Engineer: An arginine on one helix of the target, the putative dimethylsulfoniopropionate lyase DddL from Cereibacter sphaeroides, meets both chains of our antibody Fv.

The target is: MHSLSERVEQLRLNDCPDWLYLLHEFDALYRQGSDGGSRPIRTHRKRVRDSLALIVEANPAVNDRPPEVKPVTAHLGRALDLGERGAVQGMSRALARVAGRLTWEYGYEKVPKALARKYAYCEILGPRGPICAERLILGFVLFAPSTTYPQHSHKDIEESYISVAGAWSENDAAVHAPGSLILNRPGLEHRITTGDLSPCLLAYAWTGSEERLNQPGMKLSSPRKARIEKGI

The starting design is: VH: EVQLVQSGAEVKKPGESLKISCKASGYSFTSYWINWVRQMPGKGLEWMGRIYPGDSDTNYAGKFKDQVTISADKSISTAYLQWSSLKASDTAMYYCARLYDNWNYFDYWGQGTLVTVSS VL: DIQMTQSPSSLSASVGDRVTITCRASQDIWYYLNWYQQKPGKAPKLLIYDASNLETGVPSRFSGSGSGTDFTFTISSLQPEDIATYYCQQYDNRPWTFGQGTKVEIK

Computed backbone of the complex, before any changes:
């Protein structure tokens, strides 16, 4: 707490209990132990947790961003209600406390018109804040019901999703329930398809080289290269 | 399962060209970086550069930029390391290696290709 | 470029001894550090990734620790088959760089 006689200084994570609580819920999601059977999943989970612990300990800057909504954010309230009744209710409660402060965006300069109505993401922690970090990105992606999110692959970024609310499938495989962690393998095309009755809210984490995570914006080249260079 | 098989040892004279190969199998060749690592006789390991075969994106360590060319042929799952004019100082063991999840550690290595350049 | 400095450059120890190798990075690399073993005439073999994680199939006598700039690799009880050169390697920023190596021999 600053004294009344001092100028207001840079806001930091320890001054932000709601952000701290949200990061605690991210750590809890990734602490999951015995069911992480595959080595790639266990390695990724440990990286996210180790990176998050280092960031939290450093008491990073918090730079609030102007709140921003997208058409899909009309579904956020319903998604949070569903998540509170599900397996990862702590995350839903933590996110609800900051929901009015989120900056929802698309991450591409050009987004297909049909998709722009059906998804958006928000960064919680990363190079653009609000919680500043260089070697980890945490956030959420929200999908409308009946959404097919087309291919993406990443050549220098390791990415995972954990369902907070709603049902989804990857590449038309088995449906994933809330609480399940899916690791996006590098360089493979991925298609996310959401159920037709409810919105889908995913928490995501990206670990990668500092160069890749700190690059602003996406540069379009080949579809595969552009997706890999984009941190989403 | 995952294998990286390199071309055989080479004995060359200074000024000659050379192209050595690394044939990959057991995984999606276009989805992982292939790296080249040099080890001079009695010395340590040096990362030379890498290629992403899916789009031919290449990166070089500064000391090797413009000294070698890294390339790949997707149709035969093979990466290459090439010199246009060898020097005696190019005498070394050369390894290809795959990068785990494209940014962490080298999980599979080729057996190495010994290049000897006699002045 | 990030410089990786190993110490010592060589060592000689008896079977059963505890062996410690250090690696220092020229800048903060978090935990983005790996340890490799290389036996004569062979390709390097990953032992430890992300500073402290033991690779599958690697004996439990091998361990690693550290973060930031200072890292330690330990063999708790040296065995004859551990004669090799050991390398640290950072992967935080390109070019990826290795330490100069530590040659481990039996007395």

Analyst: That is Arg47, in a site rich in positive side chains. The structures and binding effects discussed here are all computed, not measured. Antibody residues carry a VH or VL label, and unlabelled residues are the target's. Numbering runs sequentially along each chain, without an antibody scheme.

Engineer: The first round mutates VH tyrosine 100 to tryptophan, in CDR-H3. What happens?

Analyst: The modelled interaction is essentially unchanged, so the starting design remains the running best. The tyrosine only grazes the target, while the larger ring rests against Pro40 and Thr43. Neighboring CDR-H3 residues lose contact with Pro186, Thr207 and Arg47, which may cancel the gain.

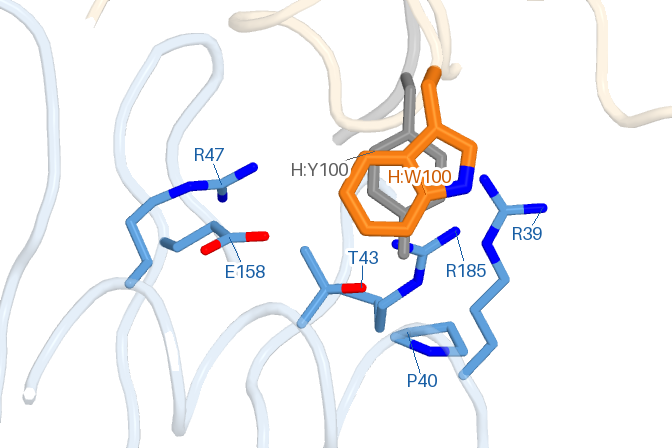
VH tyrosine 100 to tryptophan, with the old side chain gray, the new one orange and target residues, including Pro40 and Thr43, blue. The close-ups each come from a single predicted structure, whose polar contacts are dashed; a bond that most other predictions lack is treated as absent in the text.

Engineer: What about VH asparagine 102 to lysine, in the same loop?

Analyst: The modelled interaction gets much stronger, making this the running best. The asparagine touches Pro186 and hydrogen-bonds to the Lys155 backbone. The lysine lies along the stretch from His154 to Glu158, hydrogen-bonding to Ser153 and the backbones of His154, Ile157 and Asn184. It forms no salt bridge, so a closer fit to this stretch is a plausible explanation.

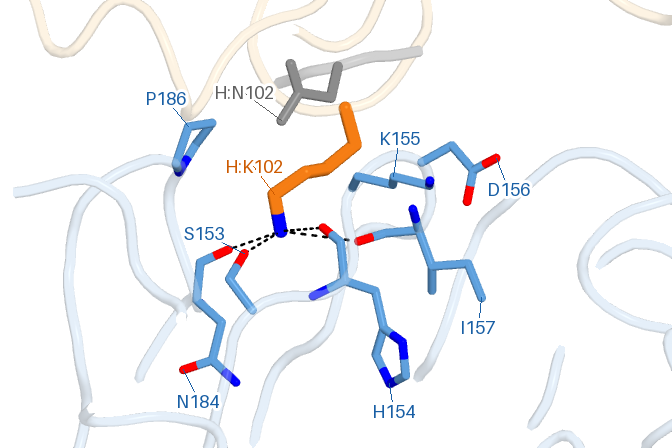
VH asparagine 102 to lysine, with Ser153, His154, Ile157 and Asn184.

Engineer: And VL isoleucine 29 to tryptophan, in CDR-L1?

Analyst: It is heavily disfavored by the calculation and is dropped. The isoleucine hardly reaches Arg135, and the mutant complex cannot be placed reliably, leaving no new contacts to interpret. This position usually points inward to support the loop, so tryptophan may be too bulky.

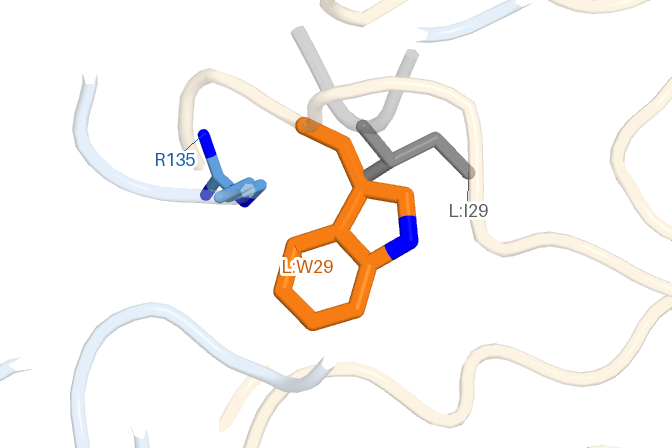
VL isoleucine 29 to tryptophan, with Arg135.

Engineer: How does VH tyrosine 100 to tryptophan fare with VH Lys102 present?

Analyst: It underperforms the running best in silico, so the tyrosine stays. The tryptophan again reaches Pro40 and Thr43, but VH Asp101 loses its salt bridge to Arg185 and VH Ser31 its hydrogen bond to the Gly187 backbone. Those losses seem to outweigh the added surface.

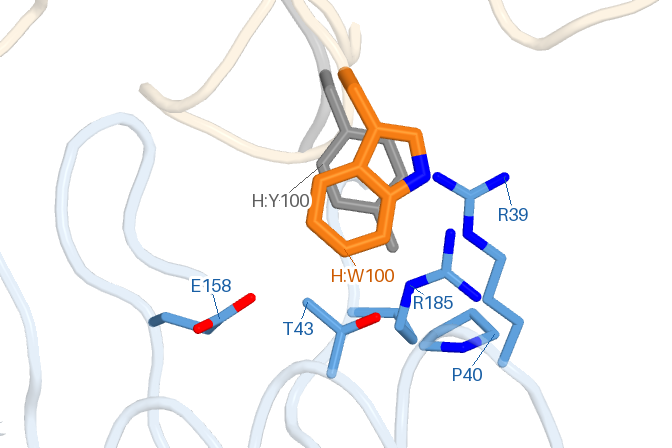
VH tyrosine 100 to tryptophan, with Pro40, Thr43 and Arg185.

Engineer: What does VH tyrosine 105 to histidine do in CDR-H3?

Analyst: The calculation slightly favors it, and it is carried forward. The tyrosine's hydrogen bond to Arg39 goes, and the histidine merely brushes Arg47. However, VL Tyr49 now bonds to Arg39, and VH Asn104 bonds to Arg47 in place of VL Tyr91. The benefit is probably indirect, with the smaller ring letting its neighbors settle.

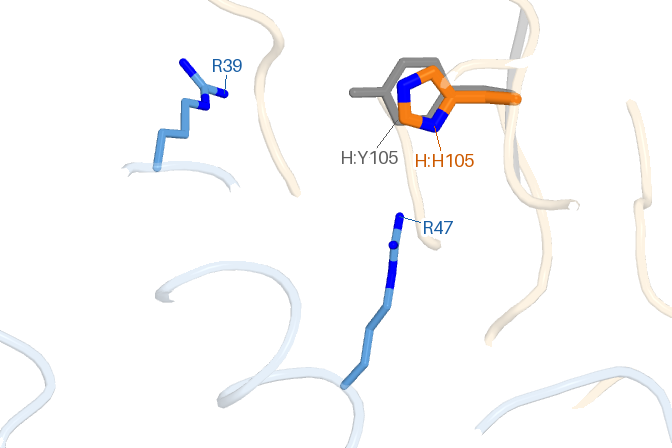
VH tyrosine 105 to histidine, with Arg39 and Arg47.

Engineer: And VH tyrosine 100 to tryptophan on that background?

Analyst: The modelled interaction gets weaker, and the mutation is set aside. The ring meets Pro40 and Thr43 as before, while VL Tyr49 loses its hydrogen bonds to Arg39 and Thr43. The two aromatic side chains may be competing for this part of the helix.

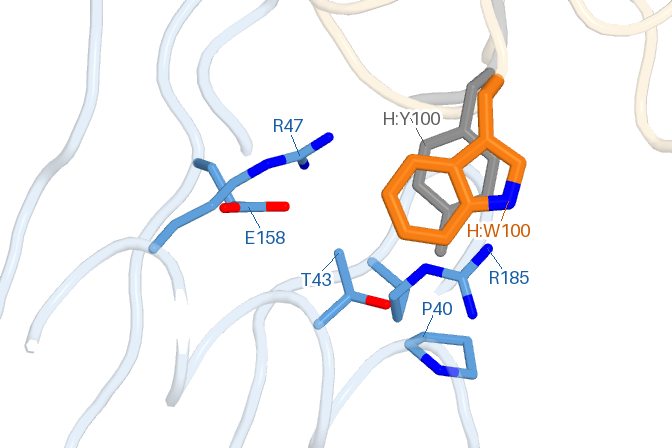
VH tyrosine 100 to tryptophan, with Pro40, Thr43 and Arg47.

Engineer: In CDR-H2, what comes of VH aspartate 57 to glutamine?

Analyst: That is disfavored by the calculation, so the aspartate stays. Its salt bridge to Lys155 becomes a hydrogen bond from a neutral amide, which suggests that the negative charge matters. Hydrogen bonds from VH Asn104 to Arg47 and VL Tyr49 to Arg39 also disappear.

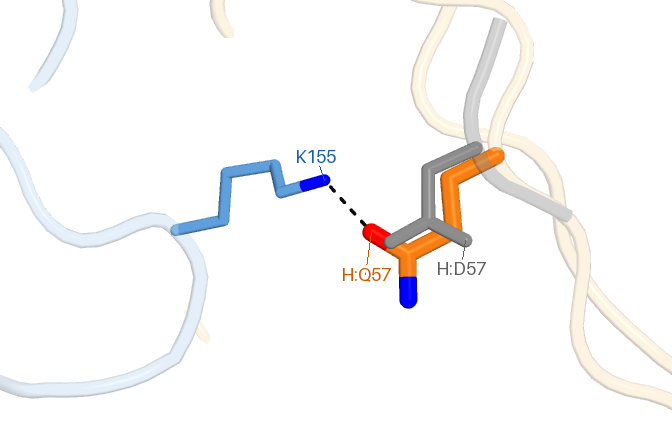
VH aspartate 57 to glutamine, with Lys155.

Engineer: Suppose VH tyrosine 100 to tryptophan comes with VL serine 52 to aspartate, in CDR-L2?

Analyst: The pair comes out about level in silico and is not kept. The aspartate makes a salt bridge with Lys46, which the serine scarcely reaches, and the tryptophan leans on Arg39 and Pro40. VL Tyr49 again loses its hydrogen bonds, so gains and losses may balance.

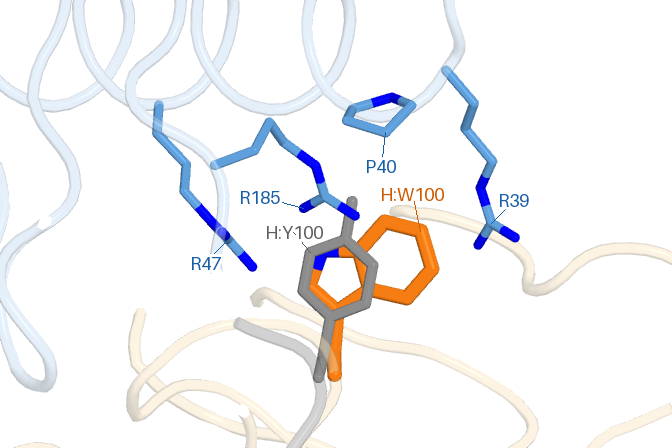
VH tyrosine 100 to tryptophan, with Arg39, Pro40, Arg47 and Arg185.

Engineer: This round combines VH tyrosine 100 to tryptophan, VH asparagine 104 to serine and VH tyrosine 108 to serine, all in CDR-H3. What is the result?

Analyst: The combination slightly outperforms the running best in silico and replaces it. The tryptophan now lies against Arg39, Pro40, Thr43 and Arg185, and its backbone hydrogen-bonds to Arg185. VH Ser104 keeps the hydrogen bond to Arg47, which gains a salt bridge from VH Asp101. VH position 108 has no lasting target contact either way. The smaller serines may help the loop accommodate tryptophan, but neither is tested alone.

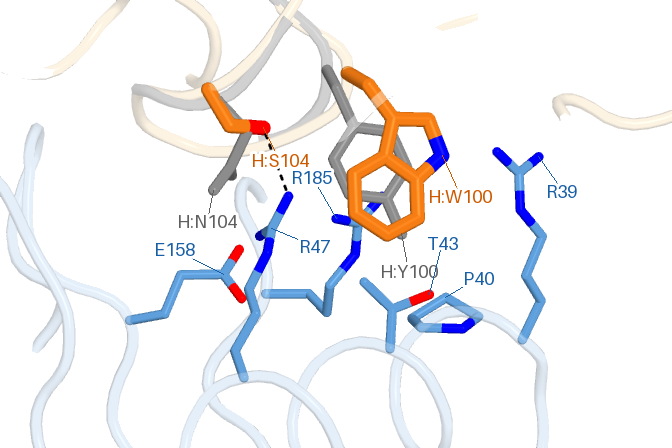
VH tyrosine 100 to tryptophan and VH asparagine 104 to serine, with Arg39, Pro40, Thr43, Arg47 and Arg185.

Engineer: What about VH tyrosine 52 to arginine, VH lysine 102 to histidine, VH tryptophan 103 to tyrosine and VL tyrosine 31 to leucine?

Analyst: Together they weaken the modelled interaction and are discarded. VH Arg52, in CDR-H2, puts a positive charge beside Lys155. VH His102 sits by Pro186 and Leu188, giving up the lysine's bonds to the His154, Ile157 and Asn184 backbones. VH Tyr103 leaves the surface from Thr207 to Ser209 and bonds to Arg47 and Glu158. In CDR-L1, VL Leu31 lacks the tyrosine's hydrogen bonds to Ser51 and the Arg47 backbone. The whole antibody also moves on the target, so blame is hard to assign.

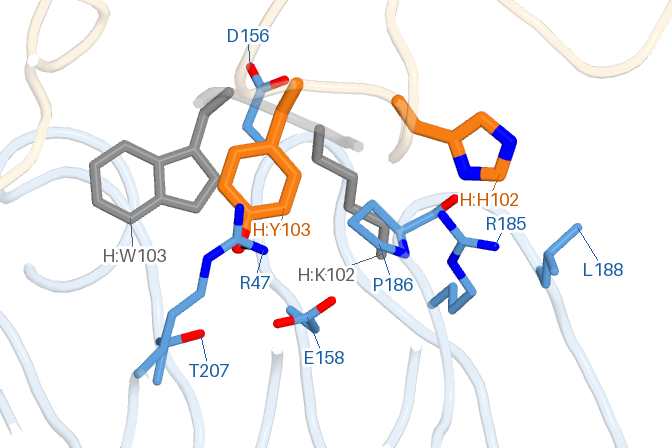
VH lysine 102 to histidine and VH tryptophan 103 to tyrosine, with Arg47, Glu158, Pro186, Leu188 and Thr207.

Engineer: Take VH phenylalanine 29 to valine and VH serine 31 to proline in CDR-H1, plus VH tryptophan 100 to glutamate, VL tryptophan 30 to leucine and VL tyrosine 31 to glutamine. How do they compare?

Analyst: The calculation shows no real preference, and the running best stands. VH Glu100 trades the ring's helix contacts for a salt bridge to Arg185. VH Pro31 touches Gly187 as well as Pro186, while VH position 29 stays out of the interface. VL Leu30 retains Leu54 and Arg135 but loses Ser51 and Ile55. VL Gln31 preserves the tyrosine's hydrogen bonds. New polar contacts, including a salt bridge from VL Asp28 to Arg135, may compensate for the lost aromatic surface.

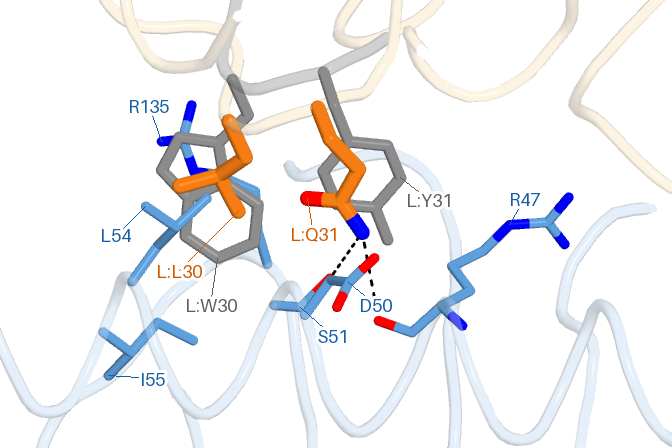
VL tyrosine 31 to glutamine and VL tryptophan 30 to leucine, with Arg47, Ser51, Leu54 and Arg135.

Engineer: And VH arginine 98 to lysine, at the base of CDR-H3, with VL serine 52 to aspartate?

Analyst: This pair slightly underperforms in silico and is left out. The salt bridge to Lys46 forms again, but VH Trp100 loses its hold on Arg185. Neither residue at VH position 98 steadily touches the target, so any effect there is presumably through loop shape.

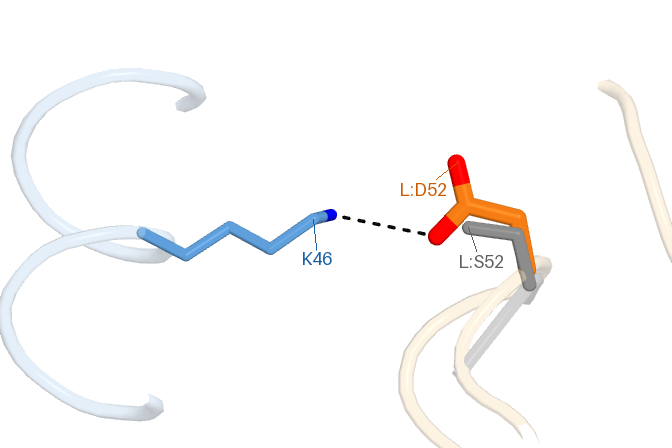
VL serine 52 to aspartate, with Lys46.

Engineer: What if VH arginine 98 to lysine accompanies VH lysine 102 to serine and, in CDR-L2, VL asparagine 53 to tyrosine?

Analyst: The modelled interaction holds about steady, so nothing is adopted. VH Lys98 remains off the target, and VL Tyr53 rests on Lys46 as the asparagine does. VH Ser102 loses the bond to Asn184, but keeps those to the His154 and Ile157 backbones and nestles against Asp156 and Ile157. A long, charged side chain appears dispensable here.

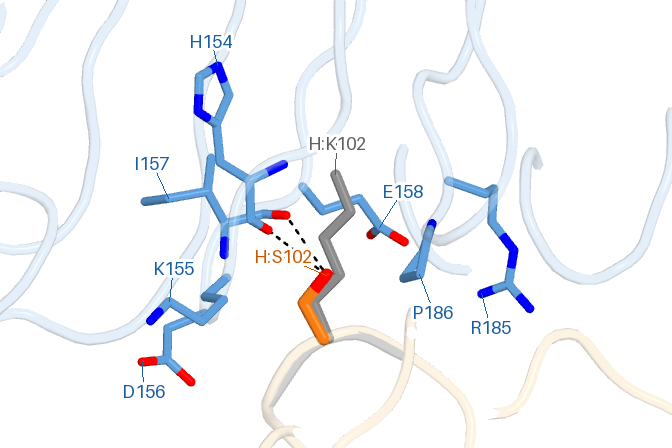
VH lysine 102 to serine, with His154, Asp156 and Ile157.

Engineer: How about VH glycine 54 to aspartate, VH arginine 98 to lysine, VH lysine 102 to alanine, VL serine 52 to aspartate and VL aspartate 92 to asparagine?

Analyst: The set is slightly favored by the calculation and becomes the running best. VH Ala102 gives up the lysine's hydrogen bonds yet fits against Asp156 and Ile157. VL Asp52 pairs with Lys46, and VL Asn92, in CDR-L3, replaces a salt bridge to Arg135 with a hydrogen bond. VH Asp54, in CDR-H2, and VH Lys98 make no persistent target contact. The contacts do not clearly explain the gain, and no single mutation can take the credit.

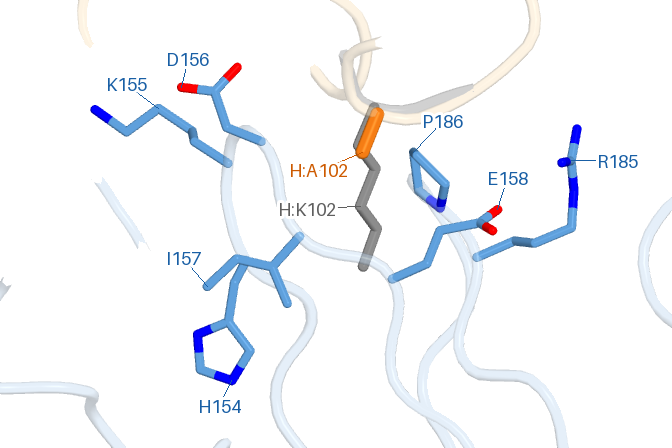
VH lysine 102 to alanine, with His154, Asp156, Ile157 and Pro186.

Engineer: Which design is best overall?

Analyst: That one, which far outperforms the starting design in silico and has a confidently predicted interface. It carries VH Asp54, VH Lys98, VH Trp100, VH Ala102, VH Ser104, VH His105, VH Ser108, VL Asp52 and VL Asn92.

Its sequence is: VH: EVQLVQSGAEVKKPGESLKISCKASGYSFTSYWINWVRQMPGKGLEWMGRIYPDDSDTNYAGKFKDQVTISADKSISTAYLQWSSLKASDTAMYYCAKLWDAWSHFDSWGQGTLVTVSS VL: DIQMTQSPSSLSASVGDRVTITCRASQDIWYYLNWYQQKPGKAPKLLIYDADNLETGVPSRFSGSGSGTDFTFTISSLQPEDIATYYCQQYNNRPWTFGQGTKVEIK

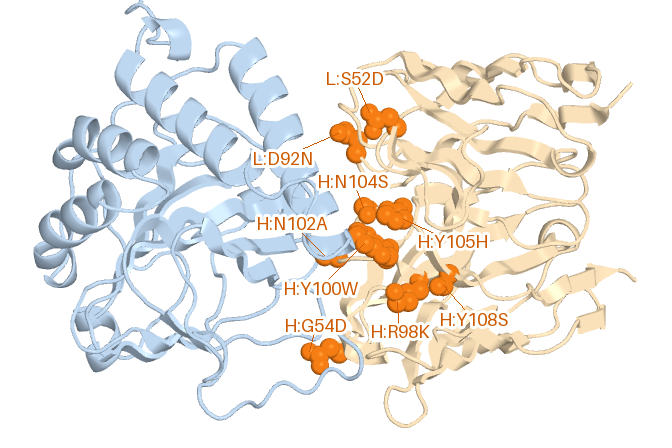
The final complex, with the target pale blue, the antibody pale orange and side chains that differ from the start as orange spheres.

Engineer: So what does this target want from a binder?

Analyst: The predictions favor acidic partners for its positive residues: VH Asp55 and VH Asp57 at Lys155, VH Asp101 and VL Asp50 at Arg47, and VL Glu55 at Arg39. Of these, only VH Asp57 is tested directly. In return, VH Arg50 pairs with Asp156 and VL Arg94 with Glu211.

The largest predicted gain comes at VH position 102, where the lesson seems to be a close fit against Asp156 and Ile157. Lysine achieves it, as do serine and alanine alongside other mutations, whereas asparagine and histidine do not. The favored design also lays VH Trp33 and VH Trp103 against Asp156, covers Leu54 with the hydrophobic VL Trp30, and offers hydrogen bonds to Ser51 and the Arg47 backbone from VL position 31.

The predictions argue against tryptophan at VL position 29, against removing the charge at VH position 57 and, less certainly, against a positive residue at VH position 52, beside Lys155. Tryptophan at VH position 100 is favored only together with smaller residues elsewhere in its loop, so weigh each new contact against what its neighbors lose.